# An antibody Fv against a bacterial endonuclease domain-containing protein

Our target, an endonuclease domain-containing protein from bacteria: MSQENFDNLFYGASSVIRQFAKDIRTRMTPSEKILWSELRNKKLDGLKFRRQHPIEYYIADFYCHEKKLVIEIDGEIHLYQKQYDIGRTAELERFGIQVIRFKNEDVLFRVSSVLSQISDCCSRINIEV

Our starting Fv, numbered sequentially along each chain: VH: QVQLKESGPGLVAPSQSLSITCTVSGFSLSEYRVHWVRQPPGKGLEWLGVIWGSGSIDYNSALMSRVSISKDNSKSQVFLKMKSLQTDDTAMYYCARIDNIVGYGGYAEHYWGQGTSVTVSS VL: QAVVTQESALTTSPGETVTLTCRSSTGAVAGRHDANWVQEKPDHLFTGLIGGTSNRIPGVPARFSGSLIGDKAALTITGAQTEDEAIYFCALDYYKTHVFGGGTKLTVL

A model of the two together, with the target as the first chain:
Amino acid sequence: MSQENFDNLFYGASSVIRQFAKDIRTRMTPSEKILWSELRNKKLDGLKFRRQHPIEYYIADFYCHEKKLVIEIDGEIHLYQKQYDIGRTAELERFGIQVIRFKNEDVLFRVSSVLSQISDCCSRINIEV
Amino acid sequence: QVQLKESGPGLVAPSQSLSITCTVSGFSLSEYRVHWVRQPPGKGLEWLGVIWGSGSIDYNSALMSRVSISKDNSKSQVFLKMKSLQTDDTAMYYCARIDNIVGYGGYAEHYWGQGTSVTVSS
Amino acid sequence: QAVVTQESALTTSPGETVTLTCRSSTGAVAGRHDANWVQEKPDHLFTGLIGGTSNRIPGVPARFSGSLIGDKAALTITGAQTEDEAIYFCALDYYKTHVFGGGTKLTVL
Repeated sequence: MSQENFDNLFYGASSVIRQFAKDIRTRMTPSEKILWSELRNKKLDGLKFRRQHPIEYYIADFYCHEKKLVIEIDGEIHLYQKQYDIGRTAELERFGIQVIRFKNEDVLFRVSSVLSQISDCCSRINIEV
Repeated sequence: QVQLKESGPGLVAPSQSLSITCTVSGFSLSEYRVHWVRQPPGKGLEWLGVIWGSGSIDYNSALMSRVSISKDNSKSQVFLKMKSLQTDDTAMYYCARIDNIVGYGGYAEHYWGQGTSVTVSS
Repeated sequence: QAVVTQESALTTSPGETVTLTCRSSTGAVAGRHDANWVQEKPDHLFTGLIGGTSNRIPGVPARFSGSLIGDKAALTITGAQTEDEAIYFCALDYYKTHVFGGGTKLTVL
């Protein structure tokens, strides 16, 4: 991967952030396991998703580079930190990245609707090269 | 407001083909998926398939050799075609928009057409 | 192909609480599938009640609620009314495949 392509994929994320992302990829919550089992190996619409993907100063739960789409699973603690999440979303959007957020219970109990919504979102994203 | 309306032939002979048109209004077919469902007389509902906003299609595996779904976004029309009809294909045929929005501010919506009656008889 | 199983018939009385259930042949509904509940009245009048297992569709009376009970999806009518006499279908959403149950005929005496 060229340095330019590497920087485009990670949006300038530092080596410290990239190493931290690598470390946390060894662990998954139950909802992350469920969603990843449906996203991995290009299962959703032939799109490649990556887990715990570094983007500048942030680590995305799931990221599809082809669509510039971040998927986040928020736990109950994240619900009490809504202001932080709004600021994070705005910063990602400056890179042209769209963010979809799901509650932990949505993935645990409504995964079919989660997948349908991701698929619909991906079909609407028009990334011309 | 959101509406779906089925239009079909009414009566079809056995071994022939069925064509039903679902005309929609109040939403874009490029953004929402549309399902096809049928109900034989005195029986329950059977899902036939779905066409996604992208144009991708998923079928009931038991019927997929005989069923074809397509659409024309510019005409706001979804098409159901079924070949090799038998008398047990007699049913009410429906198109429906069934959405389930999850996440923050999530909700569910259902919109059903009135249905069109199809009788397969000689 | 998955089979979705519902009670064939249930009887209740006005003011009573009644629960209809929906089971997948593929296992527990939670963590795999979403349940939709649809009411059928004469003549082929279909009204969506619940989507995403528990989300009440706008305009549906608050007495209708969706939940999970054990391995099943459930529709509960709290304080049934005579106009609730209908056939109730469960549809399980397997993402790319959807399967209807056989329907439950609810009688309200």

Every structure and binding effect here is a computed estimate, presumably reasonable but never measured.

## The two CDR3 loops

If we edit the starting binder by light-chain D93Y, it is predicted to bind far less strongly. D93, in CDR-L3, hydrogen bonds through its backbone to target S112. Tyrosine could in principle keep that bond, so the ring may simply be too large. No reliable pose emerges to tell us, and the starting design remains our reference, the best so far.

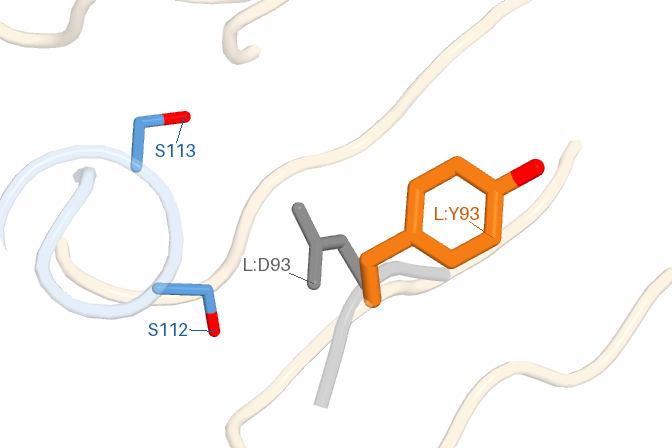
Light-chain D93Y is overlaid on the earlier pose near target S112 and S113, with the old side chain gray, the new one orange and target residues blue. The close-ups each come from a single predicted structure, whose polar contacts are dashed; the text follows the consensus of the predictions, so the two can differ.

Relative to the reference, heavy-chain V102G with light-chain Y94L/K96Y greatly weakens the predicted association. In the reference, heavy-chain V102 nestles against target F102, D106, R110, S113 and V114, and its backbone bonds to Q117. Light-chain K96 forms a salt bridge with target D45, while Y94 only grazes S112. Losing the valine's packing and the lysine's charge could both hurt, but the candidate cannot be placed with confidence and we cannot separate the three substitutions.

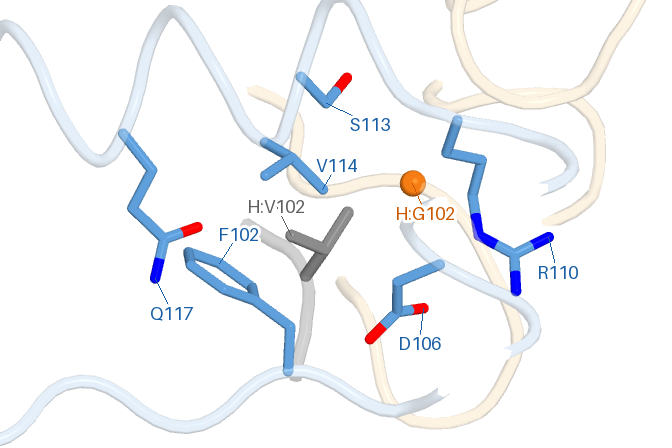
Heavy-chain V102G is overlaid on the earlier pose among target F102, D106, R110, S113, V114 and Q117.

If heavy-chain Y107T is engineered into the binder, the target is expected to find it a tighter partner. Neither residue at this CDR-H3 position touches the target consistently, so direct contacts don't explain the gain. Perhaps the smaller side chain lets the loop settle differently. This candidate becomes the reference.

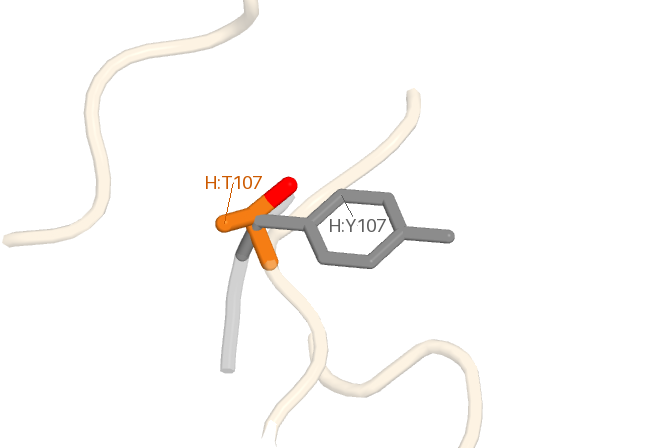
Heavy-chain Y107T is shown with the old binder laid onto the new pose and no target residue close enough to draw.

## Around the start of the target's V111 helix

The light-chain D34Y mutant should bind far less avidly than the reference, by prediction. D34, in CDR-L1, lies against target R110 and hydrogen bonds to the backbone of V111, S112 and S113, and to the S113 side chain. A helix begins here, and its first turn exposes backbone NH groups that a small carboxylate is well suited to cap. Tyrosine presumably cannot do that job, and it yields no trustworthy pose.

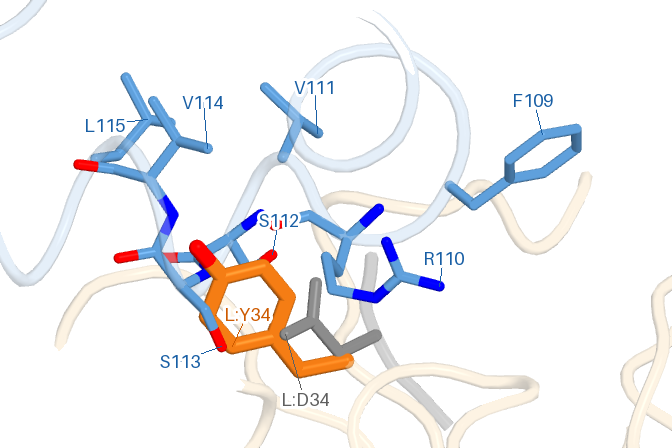
Light-chain D34Y is overlaid on the earlier pose beside target F109 through L115.

Edit the binder by heavy-chain I101P, and it is predicted to bind about as strongly. Isoleucine and proline alike only brush target Q117, but the pose shifts. Heavy-chain Y32 now meets target R124 and V102 meets C121, while light-chain D34 loses its contact with R110 and its bond to the S113 backbone. Gains and losses apparently balance, and we keep the reference.

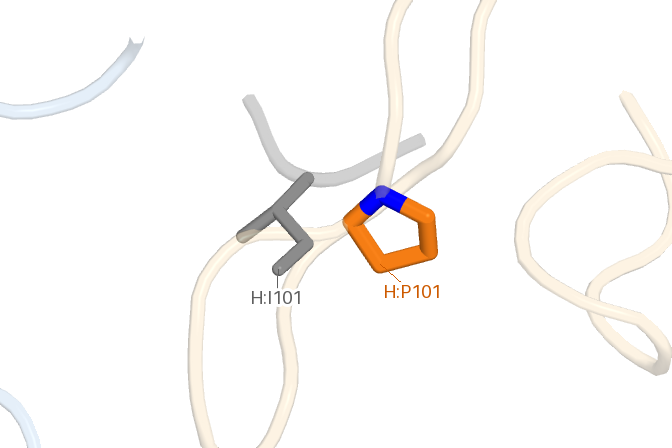
Heavy-chain I101P is shown with the old binder laid onto the new pose and no target residue within drawing range.

Compared with the reference, heavy-chain A108S with light-chain H33A/H98Q strengthens the modelled association. Heavy-chain 108 and light-chain 98 make no lasting target contact before or after, and light-chain 33 only skims F109 and S112 as alanine, much as it did as histidine. The new packing is elsewhere: light-chain A30 on target F109, heavy-chain I101 on Q117 and Y32 on R124. Meanwhile, light-chain Y95 loses a bond to S119. The effect looks indirect, and no single substitution can take the credit. We carry all three forward.

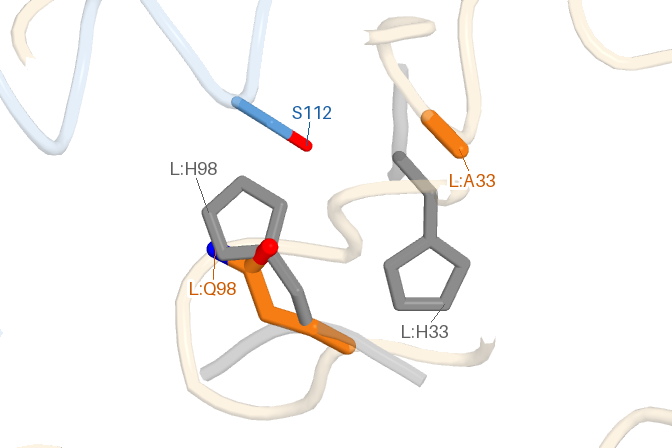
Light-chain H33A/H98Q is shown with target S112.

## Along the helix and beside the strands

With heavy-chain W52N built in, the target is predicted to find the binder a tighter partner. The CDR-H2 tryptophan rests on target S116 and S119, whereas asparagine makes no stable contact, and heavy-chain E31 and Y32 also let go of R124. In exchange, light-chain D34 gains a bond to the target's V111 backbone, T53 gains one to the F109 backbone, and Y95 reaches L44. Removing the bulky ring may let the light chain seat better. This is our new reference.

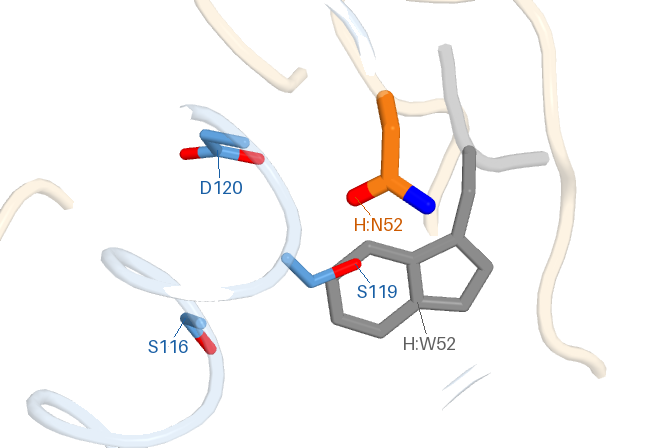
Heavy-chain W52N is shown beside target S116, S119 and D120.

The candidate combining heavy-chain Y104K with light-chain G52M/T53Y is expected to bind less avidly. Heavy-chain Y104 hydrogen bonds to target D74 and leans on K103, both in strands, and lysine keeps neither contact. In CDR-L2, M52 packs against target R110 and S113 but lacks the glycine's backbone bond to R110. Y53 loses the threonine's bond to F109, and neighbouring S54 releases R110. The added packing seems a poor trade for those hydrogen bonds, though we can't apportion the loss.

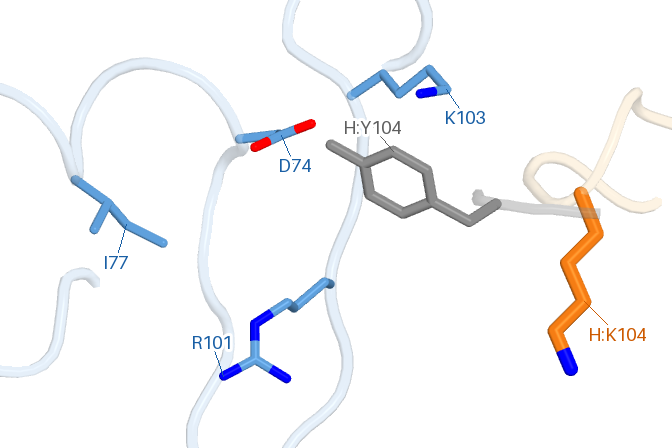
Heavy-chain Y104K is shown with target D74, I77, R101 and K103.

If we make heavy-chain Y104L together with light-chain R32Y/Y95S, predicted binding is far weaker. Leucine has no hydroxyl for target D74 and hardly reaches K103. Light-chain 32 stays at the fringe of V111 and S112 either way. Light-chain Y95, though, spreads across target L44, S112, L115, S116 and S119, bonding to S119, and serine retains only the contacts with S112. Either lost tyrosine could account for much of the drop.

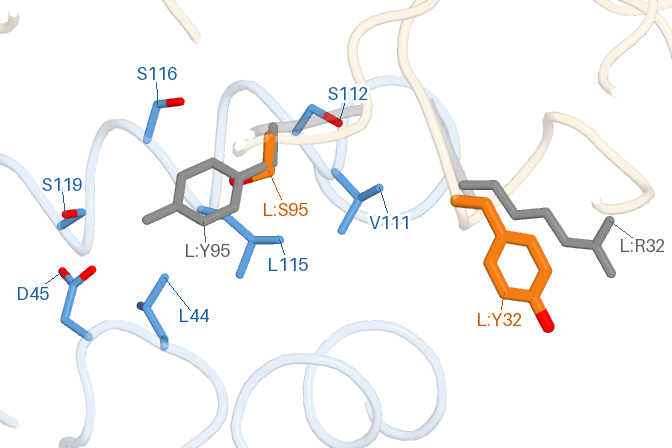
Light-chain R32Y/Y95S is shown with target L44, D45, V111, S112, L115, S116 and S119.

## CDR-L3 and the tip of CDR-H3

Relative to the reference, light-chain Y94N weakens the computed association. Both side chains make only glancing contact with target S112. Elsewhere, heavy-chain N100 gains a bond to target S113, and light-chain G31 loses its backbone bond to L108. So the tyrosine may help by holding nearby loops in position.

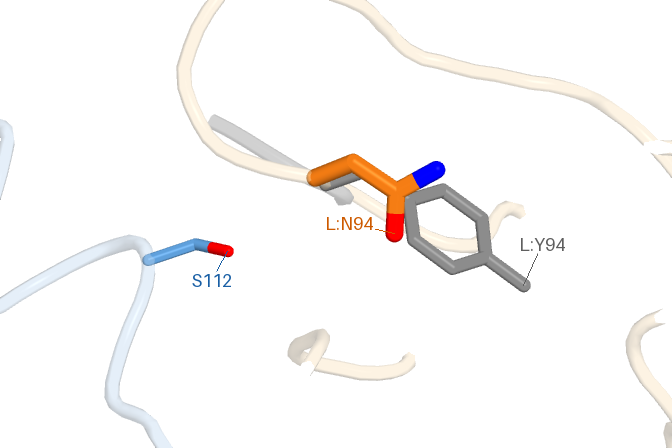
Light-chain Y94N is shown next to target S112.

Put heavy-chain G103R into the binder, and the target should find it an essentially unchanged partner in the prediction. The glycine's backbone bond to target D106 goes, and arginine finds no regular contact. Heavy-chain V102 leaves target F102 and D106, but I101 moves onto D106. Heavy-chain R33 trades its salt bridge with D120 for a bond to S116. The loop seems able to compensate, and the reference stays.

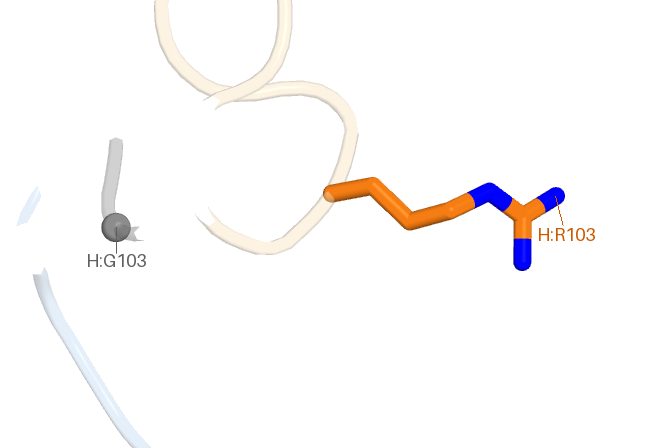
Heavy-chain G103R is shown with the old binder laid onto the new pose and no target residue near enough to appear.

The light-chain Y95D mutant is predicted to bind far less avidly. Here we have position 95 on its own. Aspartate keeps the backbone bond to target S112, still touches L115 and even adds a bond to S116, but it reaches neither L44 nor S119. This patch probably needs the ring's breadth, and a charge beside leucine is likely to be costly.

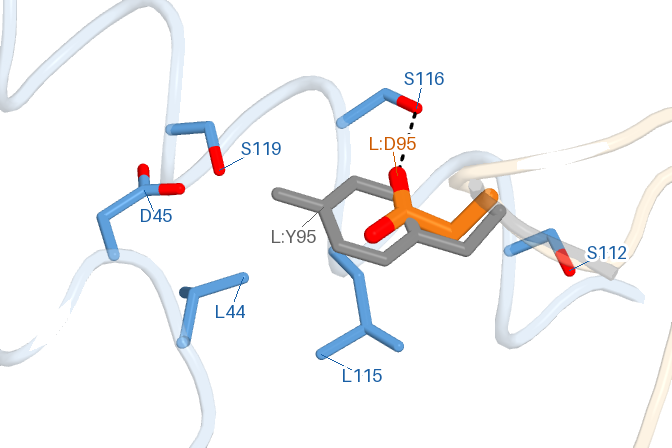
Light-chain Y95D is shown with target L44, D45, S112, L115, S116 and S119.

If the binder carries heavy-chain G103Q, it is expected to bind about as strongly as the reference. Glutamine loses the bond to target D106 and makes no lasting contact of its own. Heavy-chain I101 takes over F102, D106 and R110 from V102, so one branched hydrophobic residue appears to stand in for another.

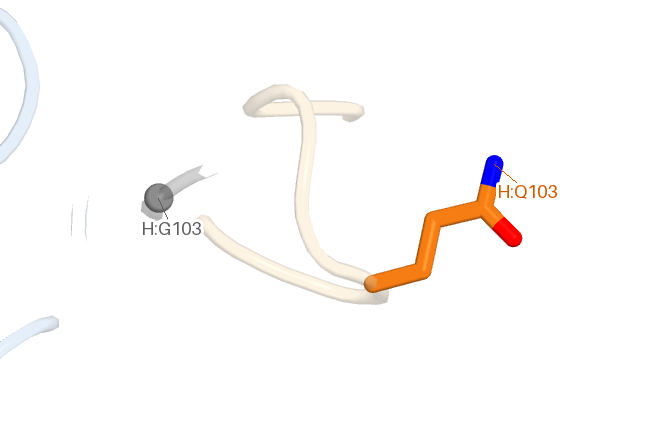
Heavy-chain G103Q is shown with the old binder laid onto the new pose and no target residue close by.

Against the same reference, heavy-chain G103L leaves the predicted association about where it is. Leucine does touch the target, packing against F102, and its backbone bonds to Q117 instead of D106. Heavy-chain V102 adds packing on Q117. These contacts bring no clear advantage, so we keep glycine.

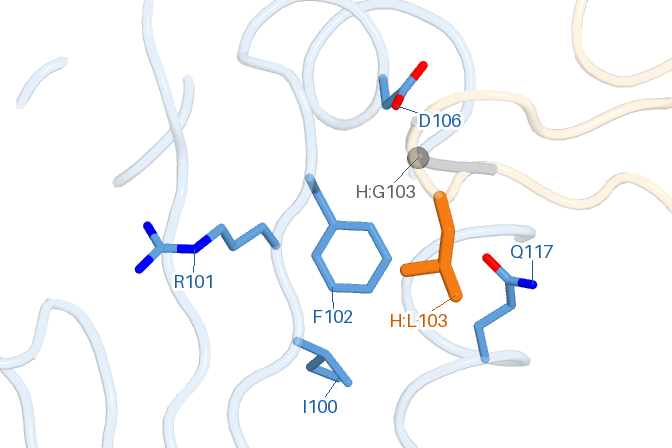
Heavy-chain G103L is shown with target I100, R101, F102, D106 and Q117.

## The surface from target D106 to S113

If heavy-chain G103D and light-chain D34L/S54I are engineered in together, the target is predicted to find a far looser partner. There is no dependable pose, so we reason from the reference. Leucine cannot reproduce D34's helix cap, isoleucine lacks the hydroxyl with which S54 can bond to target R110, and the new aspartate could repel target D106. The cap is a likely culprit, given D34Y, but it isn't isolated here.

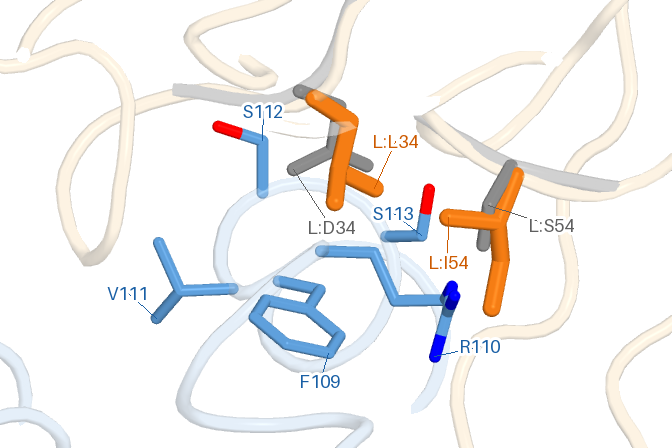
Light-chain D34L/S54I is overlaid on the earlier pose beside target F109 through S113.

The light-chain G31D/D34E/Y95S mutant should bind far less avidly, according to the model, which again finds no convincing pose. G31 bonds backbone to backbone with target L108, a close approach that may suit glycine. Glutamate keeps D34's charge but may be too long for the cap, and serine removes the Y95 ring. Any of these could contribute.

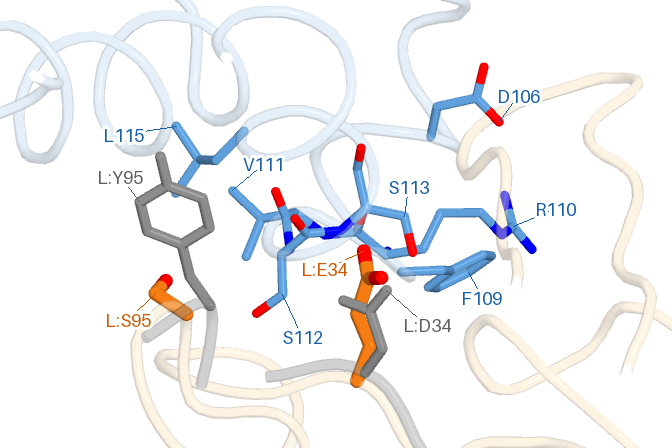
Light-chain D34E/Y95S is overlaid on the earlier pose near target D106, F109 through S113, and L115.

Edited by heavy-chain G103S, the binder is predicted to bind about as strongly as before. Serine gives up the bond to target D106 without a steady replacement, and heavy-chain V102 leaves F102, D106 and R110. Heavy-chain N52 gains a bond to target D120, N100 gains one to S113, and R33 settles on S116. The exchange appears even, and the reference stands.

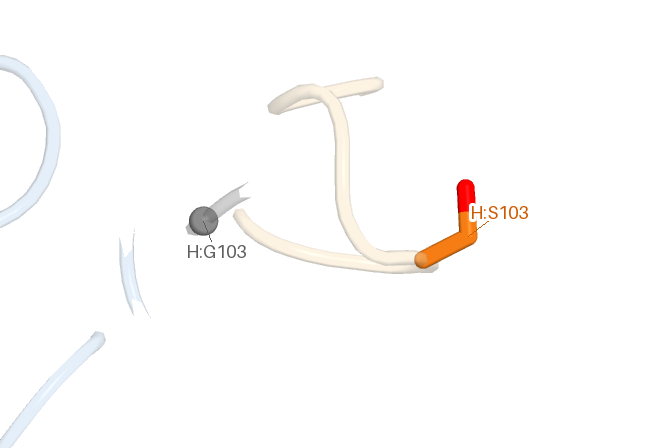
Heavy-chain G103S is shown with the old binder laid onto the new pose and no target residue close enough to include.

## The whole interface

Our best design carries heavy-chain W52N/Y107T/A108S and light-chain H33A/H98Q. It is predicted to bind far better than the start, with moderate confidence in the modelled interface.

Its sequence: VH: QVQLKESGPGLVAPSQSLSITCTVSGFSLSEYRVHWVRQPPGKGLEWLGVINGSGSIDYNSALMSRVSISKDNSKSQVFLKMKSLQTDDTAMYYCARIDNIVGYGGTSEHYWGQGTSVTVSS VL: QAVVTQESALTTSPGETVTLTCRSSTGAVAGRADANWVQEKPDHLFTGLIGGTSNRIPGVPARFSGSLIGDKAALTITGAQTEDEAIYFCALDYYKTQVFGGGTKLTVL

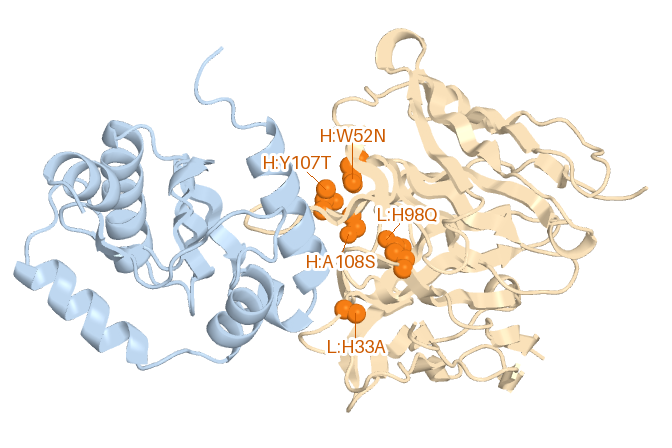
The final complex is shown with the target pale blue, the binder pale orange and the side chains that differ from the start as orange spheres.

So what does this target want? The predictions favor a short carboxylate at light-chain 34 to cap the helix at target V111 to S113, and a broad aromatic at light-chain 95 to cover L44 and L115 and bond to S119. Single substitutions also support keeping light-chain D93 and Y94.

With less certainty, because these changed only in combinations, they favor a branched hydrophobic residue at heavy-chain 102, tyrosine at heavy-chain 104 for target D74 and K103, and small residues at light-chain 31 and 52 to 54 for hydrogen bonds to target L108 through R110. Heavy-chain R33 pairs with target D120, though its substitution is untested.

Heavy-chain 101 accepts proline and 103 accepts varied side chains, without predicted gain. The improvements come with smaller residues at heavy-chain 52 and 107 and a group of changes with little direct contact. Above all, the predictions argue against a bulky ring at light-chain 34 or 93, and against trading the ring at light-chain 95 for a small polar side chain.